# Fitting a nanobody to a halobacterial PadR family protein

The target is a transcriptional regulator of the PadR family from Halobacteria, or possibly one domain of it.

Target sequence: MAQADMTPRQTAPELTAFQRDLLFVIASVGPAKGTTVKGTLEDYYEGEINHGRLYPNLDTLVDSGLITKGQRDKRTNEYDLTARGESVLANRRAWESERLEGVSA

The binder is a nanobody, a single antibody domain with three binding loops, CDR1 to CDR3, on a supporting framework.

Starting nanobody: QVQLVESGGGLVQAGGTLKLSCAASGSFSGILGMAWYRQAPGKQRELVASIFGGRTIYYADSVKGRFTISKDNAENTLYLRMNSLKPEDTAVYYCKASGFRGGTFERYWGQGTQVTVSS

Computed backbone of the complex, before any changes:
Amino acid sequence: MAQADMTPRQTAPELTAFQRDLLFVIASVGPAKGTTVKGTLEDYYEGEINHGRLYPNLDTLVDSGLITKGQRDKRTNEYDLTARGESVLANRRAWESERLEGVSA
Amino acid sequence: QVQLVESGGGLVQAGGTLKLSCAASGSFSGILGMAWYRQAPGKQRELVASIFGGRTIYYADSVKGRFTISKDNAENTLYLRMNSLKPEDTAVYYCKASGFRGGTFERYWGQGTQVTVSS
Repeated sequence: MAQADMTPRQTAPELTAFQRDLLFVIASVGPAKGTTVKGTLEDYYEGEINHGRLYPNLDTLVDSGLITKGQRDKRTNEYDLTARGESVLANRRAWESERLEGVSA
Repeated sequence: QVQLVESGGGLVQAGGTLKLSCAASGSFSGILGMAWYRQAPGKQRELVASIFGGRTIYYADSVKGRFTISKDNAENTLYLRMNSLKPEDTAVYYCKASGFRGGTFERYWGQGTQVTVSS
């Protein structure tokens, strides 16, 4: 009989693919402005990311405790990973590696 | 432990050239990205250029066309070639690396190298 787990699991928050891509970009270029994050991800997607998609998703990541939102000045925010955000990325990489084991052989 | 050591800073006249190096030592099982940041006196640190997944992905507008970031994977060394230097490029330049070590995501900063551009 599988053990019922009545305590919260130590799992990554539910993230959309877009939010996960944002985490990876911020890991690479953070601390950085939102426009830097936007431009970096646009290069990867080879397509435009509008303001109304980008910033609500960044705010969701902030609210989830995965990134910080600081101020460079009155009109510019700066984003960076938290320790929890780093753990989410590490866990995702391990999960992906396990699923892809043997594929490239 | 991973260590990042910057070098190549110094005093140079406006219009001159410098090449910064950042040597990474220690165990890195997978580098996700590396970058150069700078901090001028009295100002906040800013991203100058970065490489992600082995490709150059960012240059600050103030350095585009003048600075070139590159990485030598065999030497595990990040470079910043700075041409047409201006007094406003005066700053301490820092190297940052992020990646995986033993299945853990980690980030490291160098101690910085001073670049001073005189007019």

Residues are numbered sequentially along each chain, without an antibody numbering scheme. The site on the target spans a helix and the loop after it (F24 to A32), a second helical stretch (T36 to Y44), strand residues including R72, D80 and L81, and a further helix bearing E86 and R93.

Every structure and effect described here comes from a computer prediction of the interface, with nothing measured. Each trial makes one or more swaps in the template, meaning the best nanobody so far, and is judged against it.

## 1. What does serine do at position 96?

K96S shortens a CDR3 lysine that hydrogen bonds to the backbone of target A27 and G30. The swap is predicted to be damaging and is dropped. No reliable pose emerges, but serine is probably too short to reach the backbone oxygens that accept bonds from lysine's charged tip.

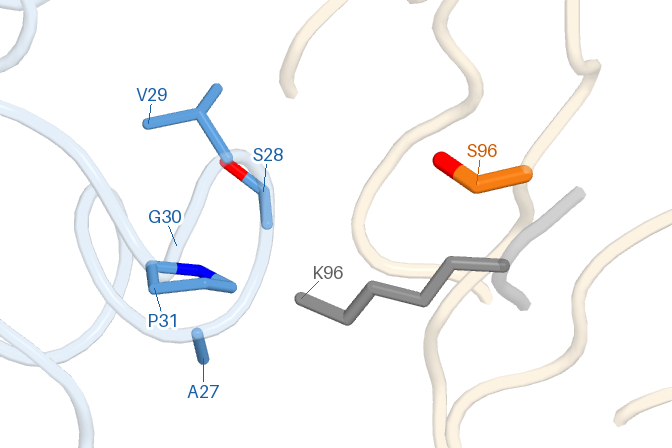
K96S beside target A27 to P31, with the old side chain in gray, the new one in orange and target residues in blue. Throughout, dashed lines are the polar contacts of just the one model drawn; the discussion ignores those that don't recur across predictions.

## 2. How do leucine at 100 and glutamine at 107 fare?

F100L+R107Q changes two CDR3 residues. F100 rests against target A90 and R93, while R107 forms salt bridges with target D80 and E86 and a hydrogen bond to the L81 backbone.

The pair is predicted to be severely damaging, leaving the complex without a dependable pose. Losing a broad ring or a positive charge could each be responsible, and this trial cannot separate them.

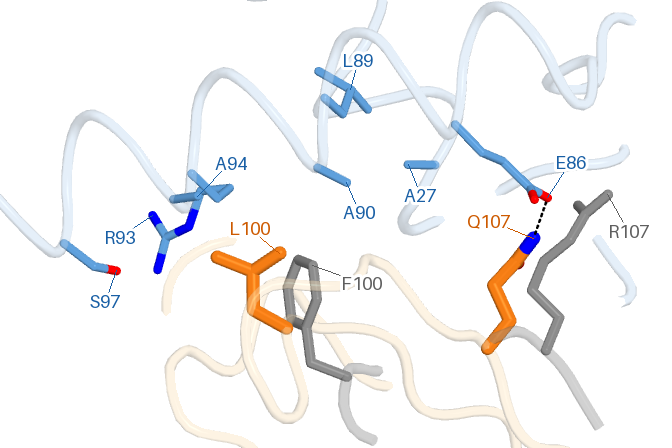
F100L+R107Q with target residues including E86, A90 and R93.

## 3. What happens with isoleucine at 56?

T56I replaces a CDR2 threonine that has no consistent contact with the target. It is predicted to be tolerated, with no clear gain, so the template stays. Isoleucine reaches target D43 and Y44, but binder Y37 loses its packing on target P31, and the two effects may cancel.

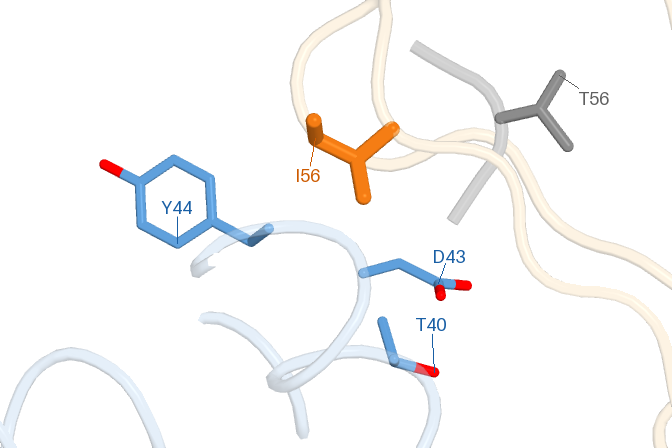
T56I near target T40, D43 and Y44, with the old binder laid onto the new pose.

## 4. Does a hydroxyl on ring 105 matter?

F105Y adds a hydroxyl to a CDR3 phenylalanine lying against target A27, L81 and E86. The prediction is neutral, and the swap is not kept. Tyrosine preserves that packing and adds a hydrogen bond to the A27 backbone, which may only repay the cost of taking the hydroxyl out of water.

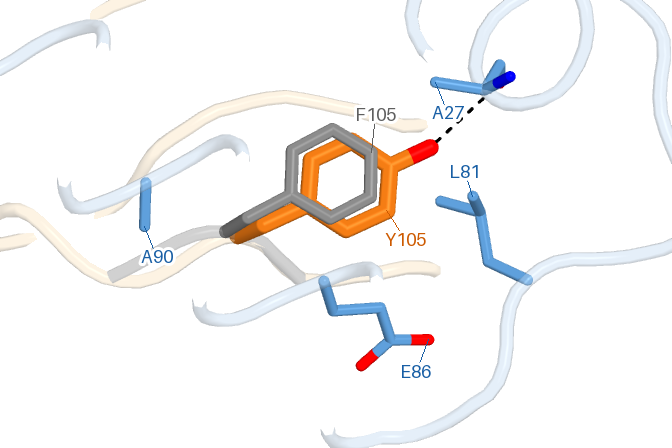
F105Y among target A27, L81, E86 and A90.

## 5. What follows from replacing both rings at 100 and 105?

F100Q+F105L exchanges the ring on target A90 and R93 for glutamine, and the ring on A27, L81 and E86 for leucine. Heavy damage is predicted, and neither swap survives. There is no trustworthy pose to inspect. Both poor variants at position 100 lack its ring, suggesting that it matters, though each also carries a second swap.

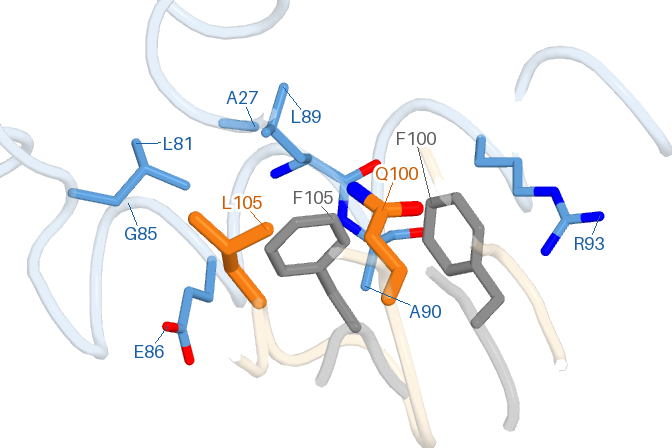
F100Q+F105L laid onto the template's pose, near target A27, L81, E86, A90 and R93.

## 6. What does a side chain at 103 do?

G103L puts leucine in place of a CDR3 glycine that only grazes target A90. This is predicted to be damaging, and glycine stays. The variant cannot be placed with confidence, and so faint a contact explains little. Perhaps the loop needs glycine's flexibility, or leucine crowds the helix.

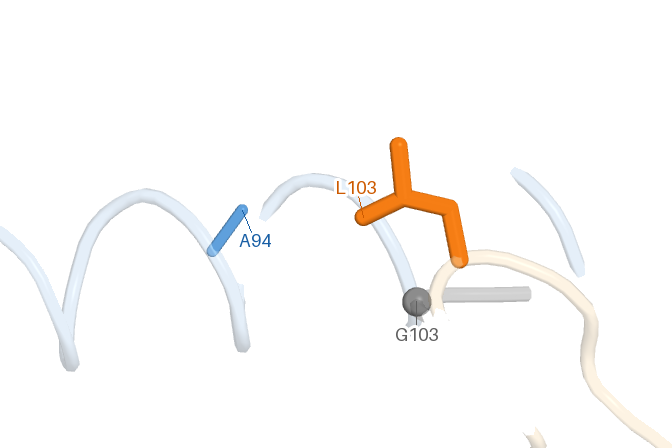
G103L near target A94.

## 7. How much does the ring at 58 contribute?

Y58G strips away a CDR2 tyrosine that leans on target T36. Its removal is predicted to be tolerated, though it earns no place in the template. Glycine just brushes target D43, so the ring was apparently contributing little overall.

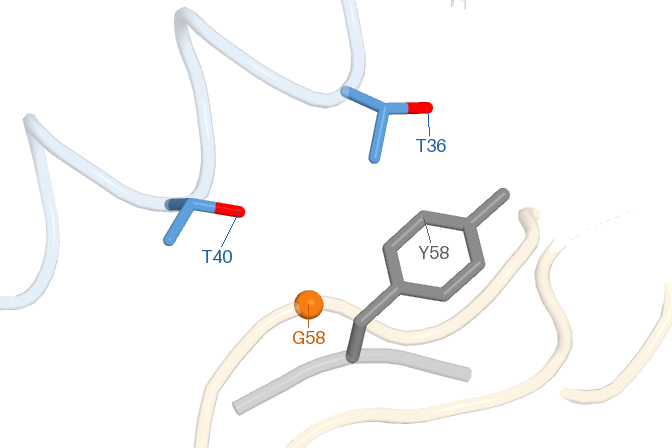
Y58G beside target T36 and T40.

## 8. And what about glutamine at 58?

Y58Q gives the same tyrosine's place, next to target T36, to a flexible polar side chain. The swap is predicted to be advantageous and enters the template.

Glutamine hydrogen bonds to the backbone of target G39 and packs against G39 and T40. The binder's framework also gains contacts: Q44 makes a backbone hydrogen bond with target R72, E46 packs on R72, and L47 meets T36. Since removing the ring alone changed little, the benefit probably comes from glutamine's own bond and the accompanying fit.

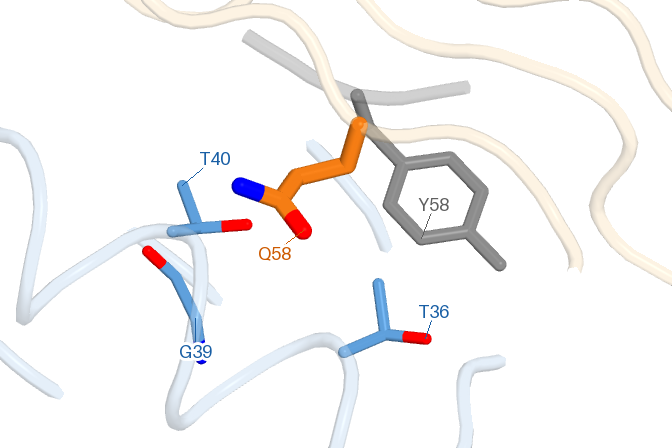
Y58Q with target T36, G39 and T40.

## 9. How does isoleucine at 56 behave beside Q58?

T56I now replaces a threonine that, in the updated template, packs on target T40 and D43 and hydrogen bonds to D43. The predicted effect is neutral, so threonine remains. Isoleucine keeps the packing and adds target Y44 but cannot make the hydrogen bond, which looks like an even trade.

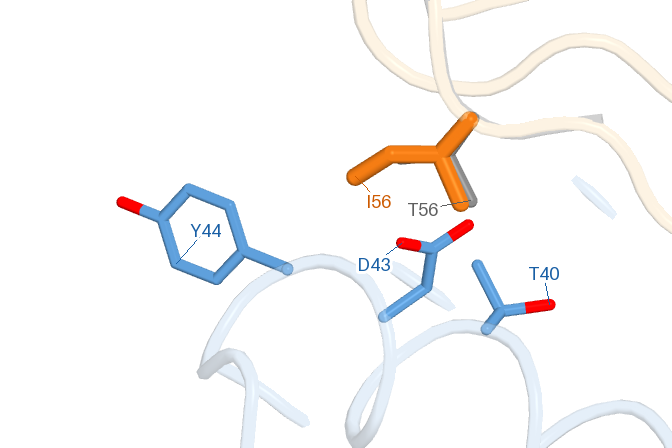
T56I against target T40, D43 and Y44.

## 10. What comes of aspartate at 30 with tyrosine at 105?

In G30D+F105Y, the binder's CDR1 glycine starts in faint contact with target R93, and its phenylalanine lies on target A27, L81 and E86. Together the swaps are predicted to be tolerated, without enough benefit to be kept.

D30 packs on R93 and forms a salt bridge with it, while Y105 again bonds to the A27 backbone. These gains may be offset by losses elsewhere: binder Y37 stops packing on target G30, and binder Q44 and R107 lose hydrogen bonds to target R72 and L81, respectively.

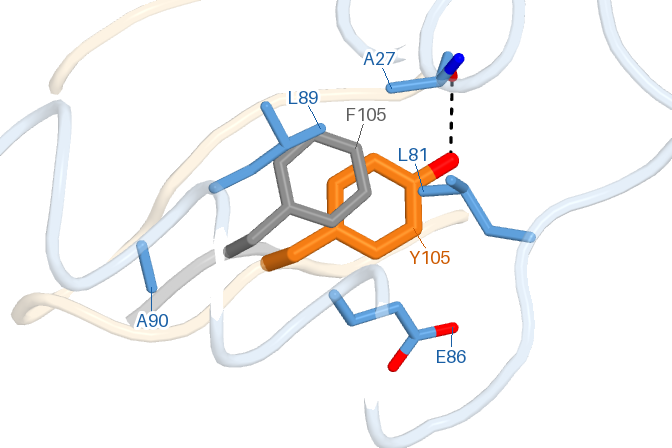
The F105Y half of the pair, with target A27, L81 and E86.

## 11. How does leucine alone fare at 107?

R107L replaces the arginine that pairs with target D80 and E86 and bonds to the L81 backbone. On its own, this swap is predicted to be highly damaging, and it is discarded. No credible pose results. Leucine offers neither a charge nor a side-chain hydrogen bond donor, so this acidic patch likely needs the partner that arginine provides.

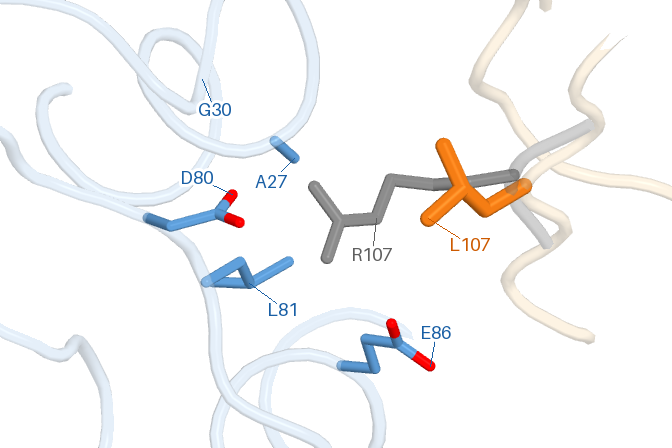
R107L near target D80, L81 and E86.

## 12. What do proline at 30 and methionine at 105 do?

G30P+F105M revisits the binder glycine at the edge of target R93 and the ring on target A27, L81 and E86. The combination is predicted to be advantageous, and both swaps join the template.

P30 packs against R93, while M105 retains A27 and E86 but gives up L81. Proline may steady CDR1, and flexible methionine may settle more easily than a ring. Neither was tried alone, so the credit belongs to the pair.

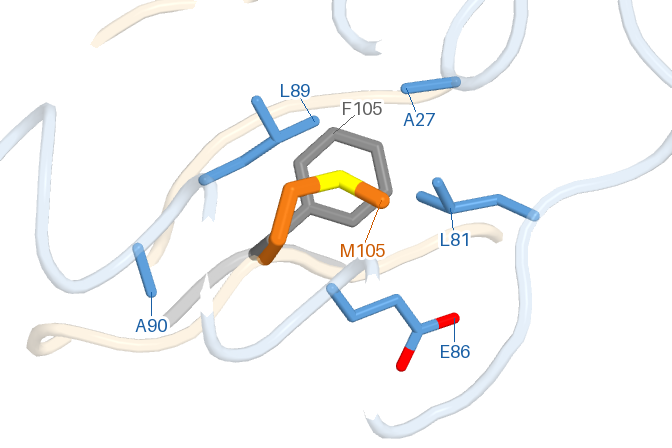
The F105M half of the pair, with target A27, L81 and E86.

## 13. How do two amides sit in CDR2?

S50Q+F52N alters a serine in light contact with target V29 and a phenylalanine that now packs on target F24, V25, S28 and T40. The prediction is strongly damaging, with no convincing pose, and the template stands. Asparagine probably covers this largely nonpolar patch poorly, although the longer glutamine could also crowd V29.

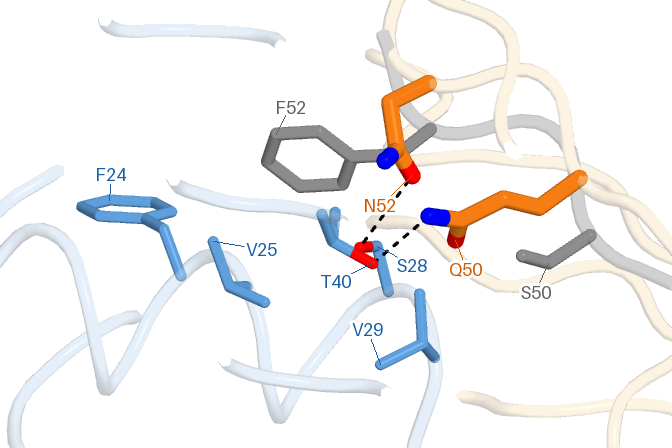
S50Q+F52N facing target F24, V25, S28, V29 and T40.

## 14. What about arginine at 29 with proline at 98?

S29R+S98P changes two binder serines: S29 in CDR1 skims target R93, and S98 in CDR3 hydrogen bonds to the target A27 backbone. This pair is predicted to be very damaging and is set aside. With the pose uncertain, the cause is open. Arginine could repel R93, or proline could distort the base of CDR3.

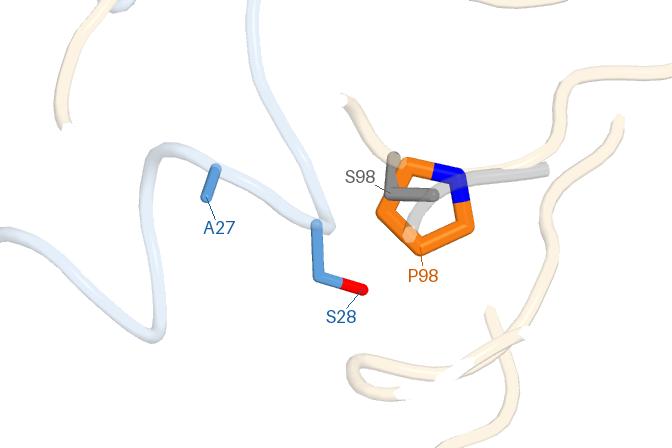
S98P near target A27 and S28, with the variant laid onto the template's pose.

## 15. What happens with leucine at 52 and tyrosine at 107?

F52L+R107Y replaces the ring over target F24, V25, S28 and T40, along with the arginine engaging D80, E86 and L81. Severe damage is predicted, no firm pose is found, and both swaps are dropped. Every replacement at 107 has removed the charge and fared badly. That loss could suffice here, leaving the effect of F52L unresolved.

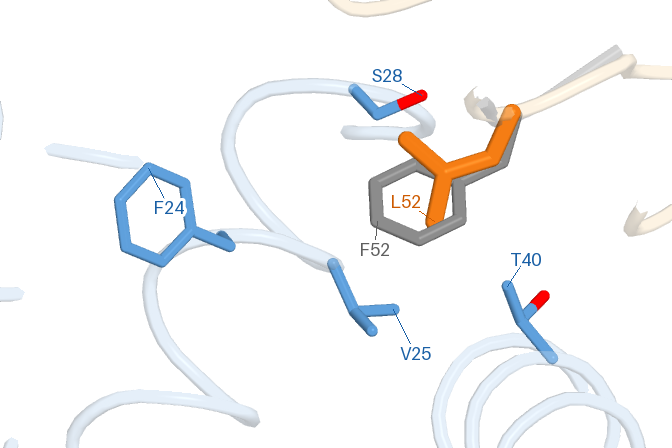
The F52L half of the pair, with target F24, V25, S28 and T40.

## 16. How do leucine at 53 and alanine at 98 work together?

G53L+S98A enlarges a CDR2 glycine with no lasting target contact and trims the serine bonded to the target A27 backbone. The result is predicted to be advantageous, and the template takes both.

L53 packs against target Y44, while A98 only lightly touches target A27 and S28. New nonpolar contact is a plausible source of the gain, though neither swap is isolated. The serine's hydrogen bond appears dispensable here, so its loss alone is unlikely to explain trial 14.

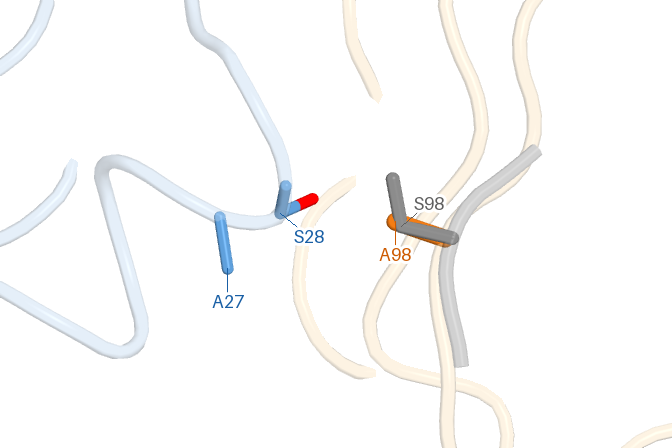
The S98A half of the pair, beside target A27 and S28.

## 17. What does isoleucine at 56 do with L53 present?

T56I again removes the threonine that packs on target T40 and D43 and hydrogen bonds to D43. This time it is predicted to be advantageous, and it is kept.

Isoleucine touches target T40, D43 and Y44, just as in trial 9, so its contacts do not explain the difference. It may form a shared nonpolar surface with L53 against Y44, though the template has also changed at 30, 98 and 105.

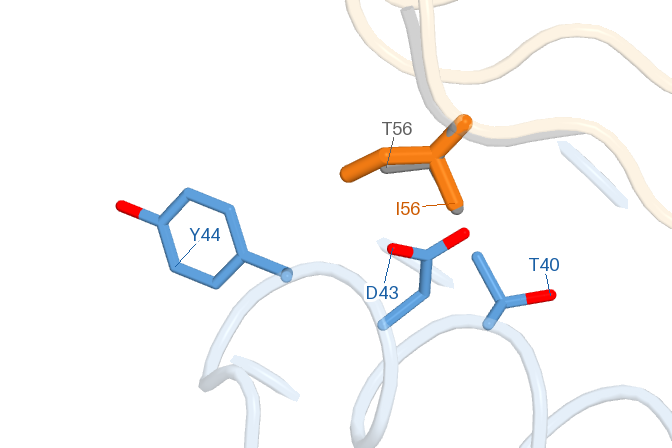
T56I alongside target T40, D43 and Y44.

## What this target wants from a binder

The best design carries G30P+G53L+T56I+Y58Q+S98A+F105M. It is predicted to be far better than the start, with a confidently modelled interface.

Final nanobody: QVQLVESGGGLVQAGGTLKLSCAASGSFSPILGMAWYRQAPGKQRELVASIFLGRIIQYADSVKGRFTISKDNAENTLYLRMNSLKPEDTAVYYCKAAGFRGGTMERYWGQGTQVTVSS

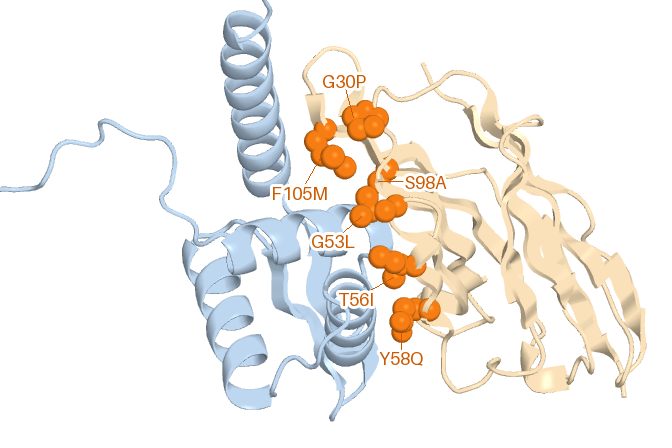
The whole final complex, with the target in pale blue, the binder in pale orange and side chains that differ from the start as orange spheres.

The predictions favor two long, positively charged side chains in CDR3: K96, bonding to the backbone of target A27, S28 and G30, and R107, pairing with target D80 and E86. Single swaps support both. They also favor keeping the binder's rings, F52 over the target patch around V25 and F100 against target F24, L89 and R93, though these were only changed in pairs. Binder Y37 and W109, never varied, pack on target P31.

Around this core, the predictions favor nonpolar side chains at binder 53 and 56 against target Y44, and glutamine at 58 to reach the target G39 backbone. Proline at 30 with methionine at 105 suits the area around target R93 and E86, and alanine is enough at 98.

The changes to avoid are shortening K96, removing the charge at 107 and adding bulk at G103, with S50Q+F52N and S29R+S98P also disfavored as pairs. An extra hydrogen bond or salt bridge does not guarantee a predicted gain, and a neutral swap can be worth another try once its neighbors have changed.